Q: What chemical problem does this site on toxin ParE, from Termititenax aidoneus, pose for a binder?

A: Its largely helical surface mixes oily side chains with charged ones, so a binder has to cover the former without stranding the latter away from water. The binding verdicts here come from assessing interfaces in predicted structures, so structures and outcomes alike are computed, not measured.

Q: The target sequence is: MPADIYRLRIMPQAAEDLDNIFAYISNNLHNPQAAGQLMADIEAAFMTLKNIPYAYPSCSNEYLQKKNYRKLIIKNYMAFYIIQEETKSTLVMRVLYSRRDYEQLL

The starting 64-residue minibinder is: MSEKERLKAELDRVMKEIGRRRLRRLKNGLNYPPGDPEYVASLKADAAAKERIAELRRLLKEMQ

Co-folded model of the target and the binder:
């Protein structure tokens, strides 16, 4: 069977997360080069979600596992996503700084 | 504003523009059909910006 291509969807909160991350690094840290490079790194990782949506592990936390969350790491950030098989979509729900207490934000 | 200050401001702007363009592609979910003219134009703009960044850095180094 040929591999399916999944449609990548960036949910509203994740889009806001990306905006805030870019603005923080670019403006508050005065480092637009690093902000741009991070976006390029995220772009490469998200392309994998379209082609190989199961490439990254499920979250180890029991609560997030029941919600079918998967996580991928990009530098100091984590992107949390769900695979929606009925629509062949990968839904990016949040992009967060790699903090241990992110369950409340999901 | 001195020429050095103007070049630094342009460098900052161009680097932010590359990043914002990448962010825009990401938020679109990277959903571009093959050969999409908007996507192709976006990549061409990135390439031109990279060339401009290299030139600006060279000019600023010469002024040190």
């Amino acid at each position: 069977m040929p591999a399916d291509i999944y449609r990548l969807r960036i949910m509203p909160q994740a889009a806001e997360d990306l905006d805030n991350i870019f603005a923080y690094i670019s403006n508050n840290l005065h480092n637009p080069q690093a902000a741009g490079q991070l976006m390029a790194d995220i772009e490469a990782a998200f392309m994998t979600l379209k082609n190989i949506p199961y490439a990254y592990p499920s979250c180890s936390n029991e609560y997030l596992q029941k919600k079918n969350y998967r996580k991928l790491i990009i530098k100091n950030y984590m992107a949390f996503y769900i695979i929606q098989e009925e629509t062949k979509s990968t839904l990016v729900m949040r992009v967060l700084y790699s903090r241990r207490d992110y369950e409340q934000l999901l | 504003m001195s020429e050095k200050e103007r070049l630094k401001a342009e460098l900052d702007r161009v680097m932010k523009e590359i990043g914002r363009r990448r962010l825009r592609r990401l938020k679109n979910g990277l959903n571009y059909p093959p050969g999409d003219p908007e996507y192709v134009a976006s990549l061409k703009a990135d390439a031109a910006a990279k060339e401009r960044i290299a030139e600006l850095r060279r000019l600023l180094k010469e002024m040190q």

What does p.Leu30Arg + p.Asn31Asp do in the binder's loop?

A: The pair is predicted to diminish binding. Leu30 lies against target Glu43, Phe46 and Met47; arginine leaves Phe46 and forms a salt bridge with Glu43. Asp31 pairs with target Arg7 and Lys50 but loses asparagine's hydrogen bond to the target Leu8 backbone. The new bridges may not repay the cost of shedding water, though neither change is tested alone.

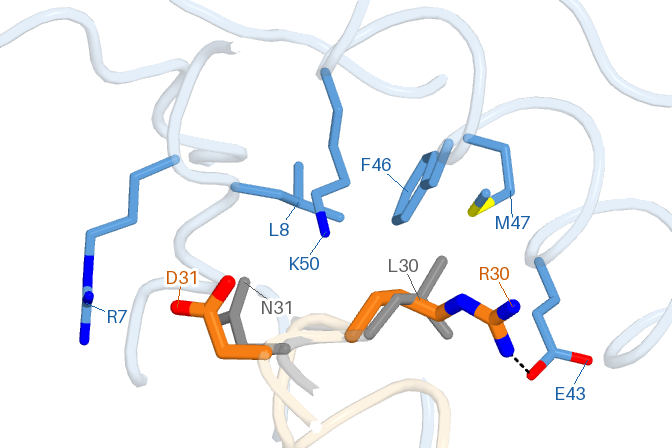
Binder p.Leu30Arg + p.Asn31Asp near target Arg7, Glu43 and Lys50, with old side chains gray, new ones orange and target residues blue. Throughout, dashed lines are the polar contacts of just the one model drawn; the text goes by what most predictions agree on, which may be fewer bonds.

Q: And p.Leu23Met + p.Arg57Ala, one in each binder helix?

A: This variant is less likely to bind, by the model. Methionine keeps leucine's neighbors, target Leu18, Asp19, Phe22 and Met39, but is more flexible. Alanine drops Arg57's hydrogen bond to target Gln33. Either change could be responsible.

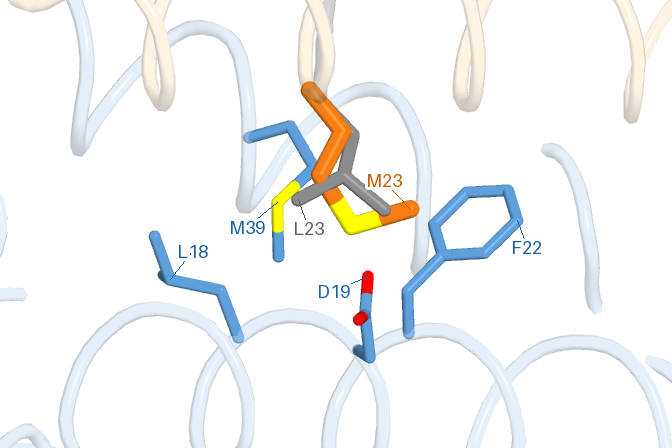
Binder p.Leu23Met with target Leu18, Asp19, Phe22 and Met39.

Q: How does p.Leu26Tyr + p.Arg57Ser fare?

A: It is predicted to diminish binding sharply, and no reliable bound arrangement emerges. Leu26, in the first helix, nestles among target Met39, Ile42, Glu43 and Phe46. Tyrosine may be too bulky there, but its effect cannot be separated from the serine's.

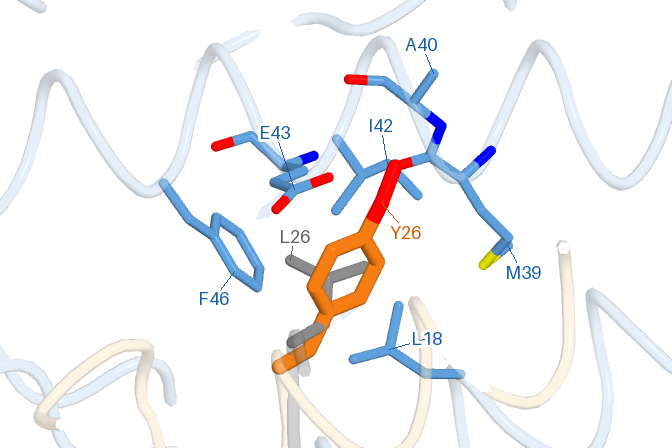
Binder p.Leu26Tyr with target Met39, Ile42, Glu43 and Phe46.

Q: What about p.Met15Gln + p.Asn28Gly, both in the first helix?

A: Together they are predicted to boost binding. Gln15 rests on target Pro32 and Gln33 just as methionine does, and position 28 has no lasting contact either way. An amide may suit that partly polar spot, but the contacts do not explain the gain or assign credit. Both changes carry forward in the best design so far.

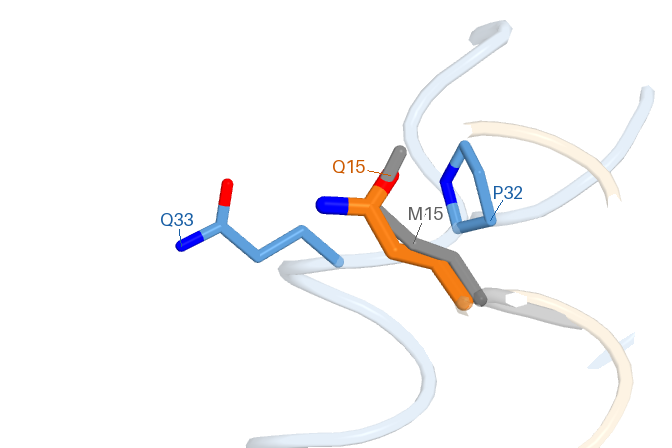
Binder p.Met15Gln with target Pro32 and Gln33.

Q: What happens when p.Lys16Glu reverses a charge on that helix?

A: Predicted binding stays about level. Lysine touches target Pro32, whereas glutamate touches target Phe22. Neither forms a salt bridge, which may be why the charge matters little. Lys16 stays.

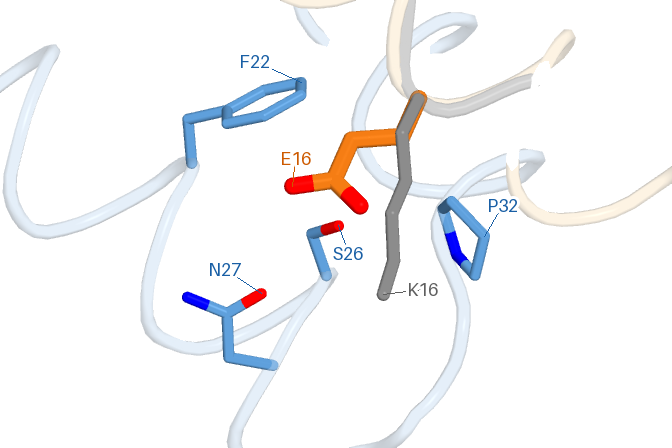
Binder p.Lys16Glu with target Phe22 and Pro32.

Q: And an uncharged residue there, p.Lys16Met?

A: The variant is about as likely to bind, by the model. Methionine keeps target Pro32 and adds Phe22 and Ser26, yet the extra contact brings no clear benefit, so it is not adopted.

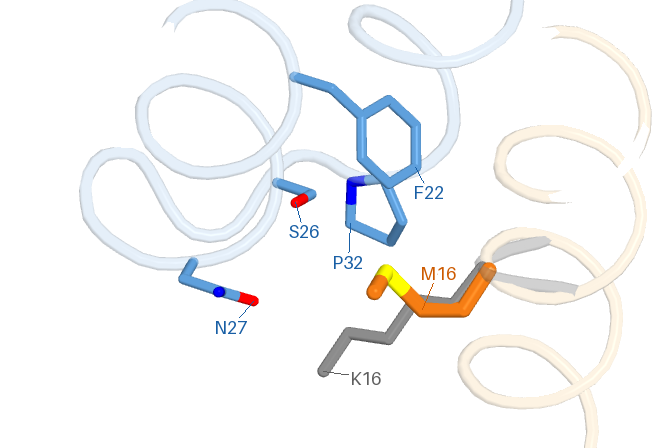
Binder p.Lys16Met with target Phe22, Ser26 and Pro32.

Q: What does p.Gln15Pro do next door?

A: It is predicted to diminish binding. Proline holds on to target Pro32 but loses Gln33. It also lacks the backbone NH that a helix needs for hydrogen bonding, so it may distort the binder's main contact helix.

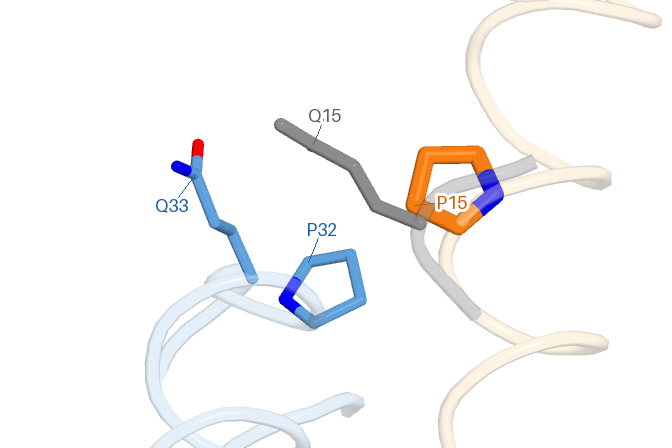
Binder p.Gln15Pro with target Pro32 and Gln33.

Q: How about p.Arg25Glu, farther along that helix?

A: Little changes in predicted binding. Arg25's salt bridge to target Glu43 disappears, and glutamate finds no steady partner. However, binder Arg22 takes over the bridge and binder Tyr39 adds a hydrogen bond to Glu43, which plausibly compensates. Arg25 remains.

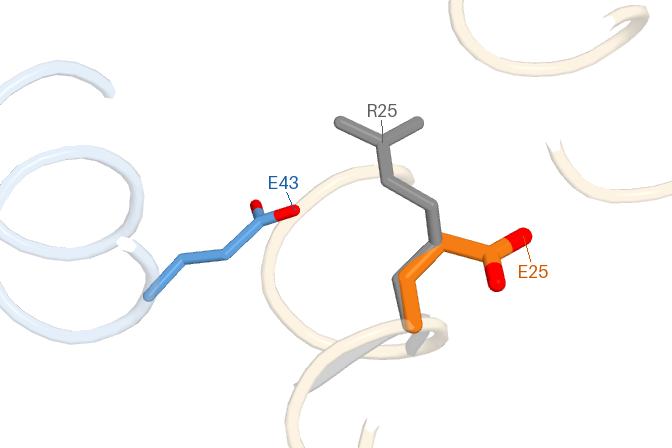
Binder p.Arg25Glu with target Glu43.

Q: What does p.Arg57Glu do in the second helix?

A: By the model, binding is neither more nor less likely, and arginine is kept. The hydrogen bond to target Gln33 is lost, so it seems dispensable. That casts suspicion on Met23 and Tyr26 in the earlier pairs, without settling the matter.

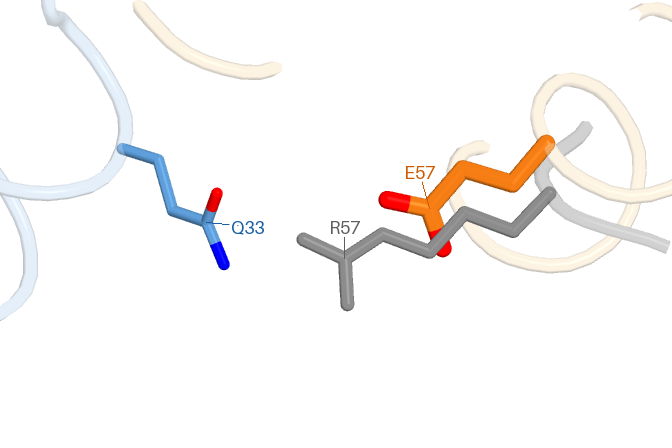
Binder p.Arg57Glu with target Gln33.

Q: And p.Leu23Gln, back in the first helix?

A: Binding is predicted to diminish. Glutamine gains a hydrogen bond to target Asp19 and still touches Phe22 and Met39, but loses leucine's contact with target Leu18. This oily patch probably suits a branched hydrocarbon better than an amide.

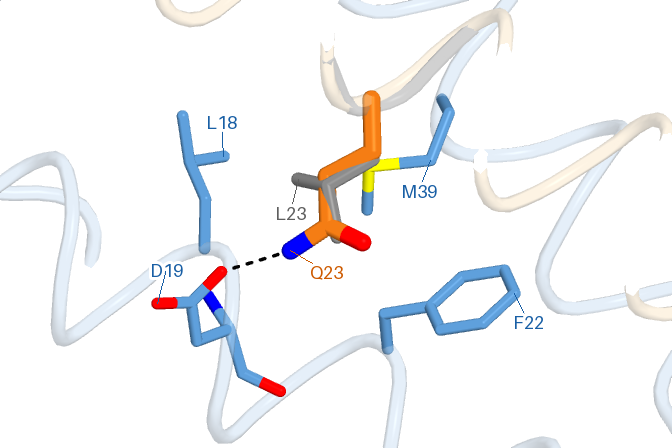
Binder p.Leu23Gln with target Leu18, Asp19, Phe22 and Met39.

Q: What comes of p.Leu26Ile?

A: That variant is more likely to bind, by the model, and becomes the best design so far. Leu26 at this stage touches target Leu18, Ile42, Glu43 and Phe46; isoleucine trades Leu18 for Met39. Binder Arg22 also gains contact with target Met39, and binder Leu30 with Phe46. The size is unchanged, so branching nearer the backbone presumably fits better.

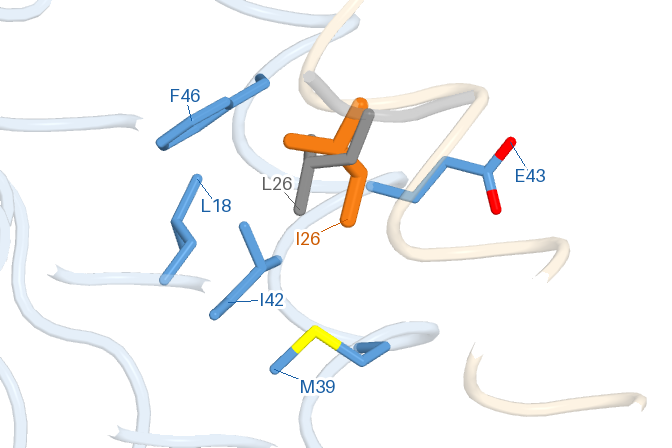
Binder p.Leu26Ile with target Leu18, Met39, Ile42, Glu43 and Phe46.

Q: What about p.Gly19Ile, in the same helix?

A: It is predicted to diminish binding greatly. Glycine only grazes target Phe22, Gly36 and Met39, while isoleucine presses on all three and Ala35. Binder Arg22 loses its hydrogen bond to the target Gly36 backbone, and binder Ile26 loses Met39. The added bulk likely wedges apart closely approaching helices.

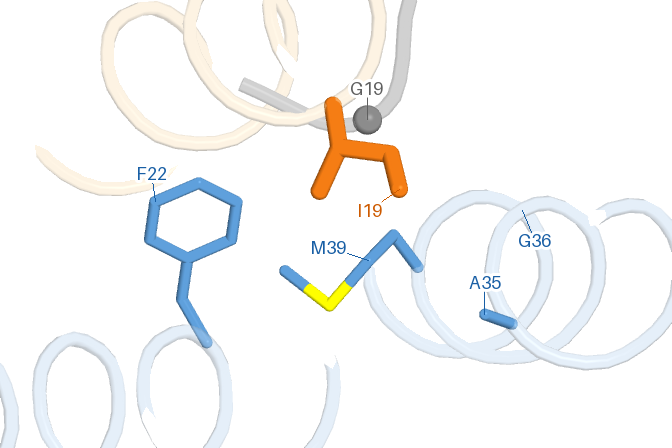
Binder p.Gly19Ile with target Phe22, Ala35, Gly36 and Met39.

Q: How does p.Arg57Glu fare with Ile26 in place?

A: Predicted binding again holds roughly steady. Glutamate merely brushes target Gln33, reinforcing the idea that arginine's hydrogen bond adds little. The change is not kept.

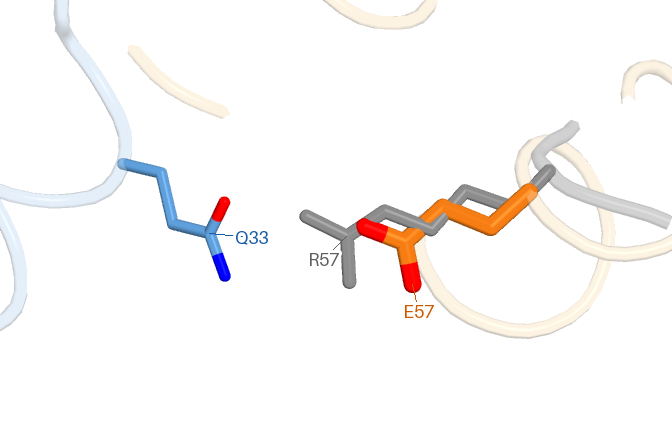
Binder p.Arg57Glu beside target Gln33.

Q: And p.Lys44Arg, also in the second helix?

A: The model finds it about equally likely to bind. Both residues are positive and neither makes steady target contact, so the interface probably sees no difference. Lys44 stays.

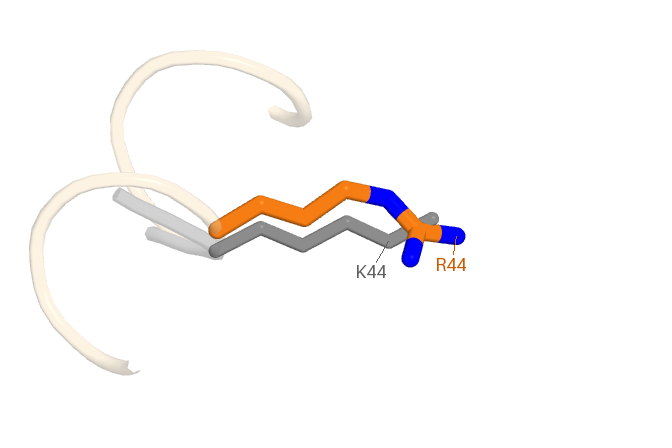
Binder p.Lys44Arg, with no target residue close enough to draw.

Q: What do p.Gln15Ile + p.Lys27Trp do in the first helix?

A: They are predicted to diminish binding. Ile15 keeps target Pro32 and Gln33. Trp27 still lies on target Ala15 and Asp19, but exchanges lysine's salt bridge with Asp19 for a hydrogen bond to the Ala15 backbone. Binder Arg22 also lets go of target Gly36 and replaces Arg25 at Glu43. Losing the Asp19 bridge may hurt, but neither change is isolated.

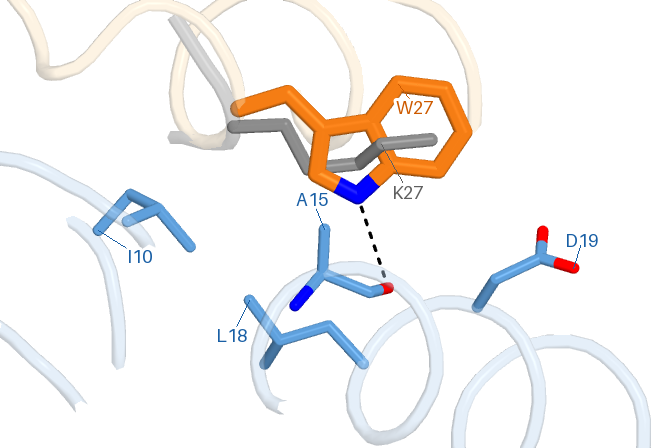
Binder p.Lys27Trp with target Ile10, Ala15, Leu18 and Asp19.

Q: What about p.Leu30Ile in the loop?

A: Predicted binding is essentially unchanged, so leucine stays. Isoleucine loses target Phe46 but keeps Leu8, Glu43, Met47 and the backbone hydrogen bond to Lys50. Either hydrocarbon seems to cover this patch adequately.

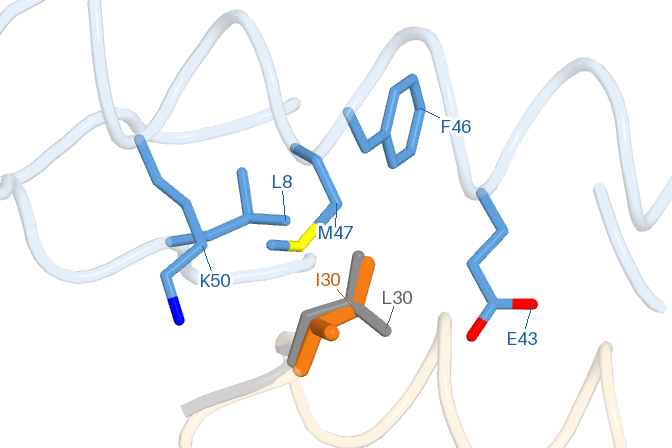
Binder p.Leu30Ile with target Leu8, Glu43, Phe46, Met47 and Lys50.

Q: And p.Gly29Glu + p.Leu30Lys in that loop?

A: By the model, this variant is less likely to bind. Gly29's light touch on target Leu8, Ile10 and Lys50 disappears, as do all of Leu30's contacts. Charge may be unwelcome on this largely oily patch, or the loop may need glycine's flexibility; the pair cannot distinguish these.

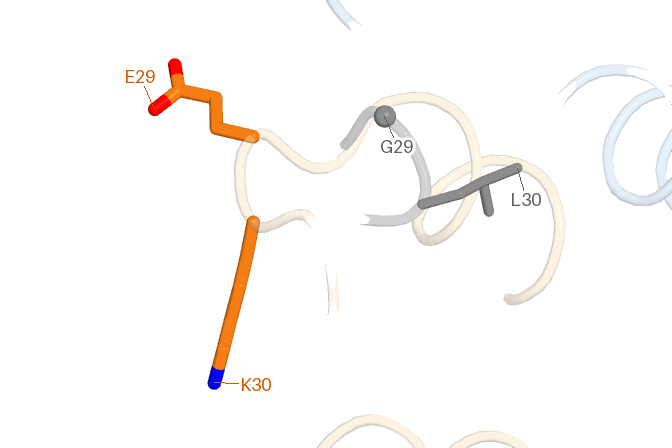
Binder p.Gly29Glu + p.Leu30Lys, with the old binder laid onto the new pose and no target residue close enough to draw.

Q: Which design comes out best overall?

A: The one carrying p.Met15Gln + p.Leu26Ile + p.Asn28Gly. By the model, it is far more likely to bind than the starting design, and its interface is confidently predicted.

Its sequence is: MSEKERLKAELDRVQKEIGRRRLRRIKGGLNYPPGDPEYVASLKADAAAKERIAELRRLLKEMQ

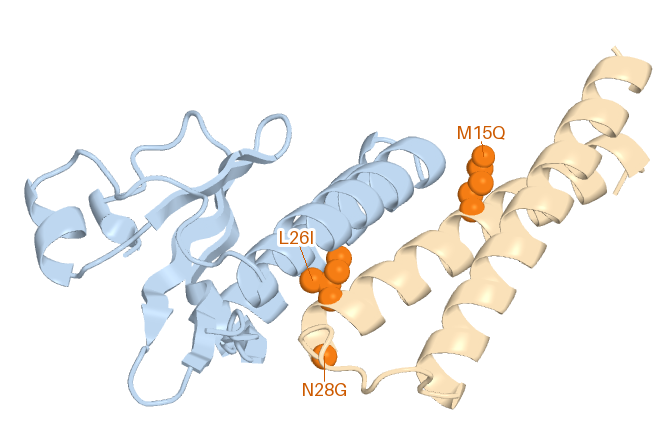
The final complex, with the target pale blue, the binder pale orange and side chains that differ from the start as orange spheres.

Q: What does this target want from a binder?

A: The predictions favor branched, oily side chains at the center: binder Leu23 against target Leu18, Phe22 and Met39, Ile26 against target Met39, Ile42 and Phe46, and leucine or isoleucine at 30 against target Leu8 and Met47. They also favor glycine at binder position 19, where room appears scarce.

Around that center, the best design joins binder Lys27 to target Asp19, a binder arginine to target Glu43, and binder Arg22 and Asn31 to the target's backbone. Binder Gln15 and Gly28 are favored as a pair, while positions 16, 25, 44 and 57 tolerate the single changes tried.

The predictions disfavor bulk at 19, proline at 15 and a polar amide at 23. Less certainly, since these come only in pairs, they disfavor methionine at 23, aromatic rings at 26 or 27, and new charges at 29 to 31.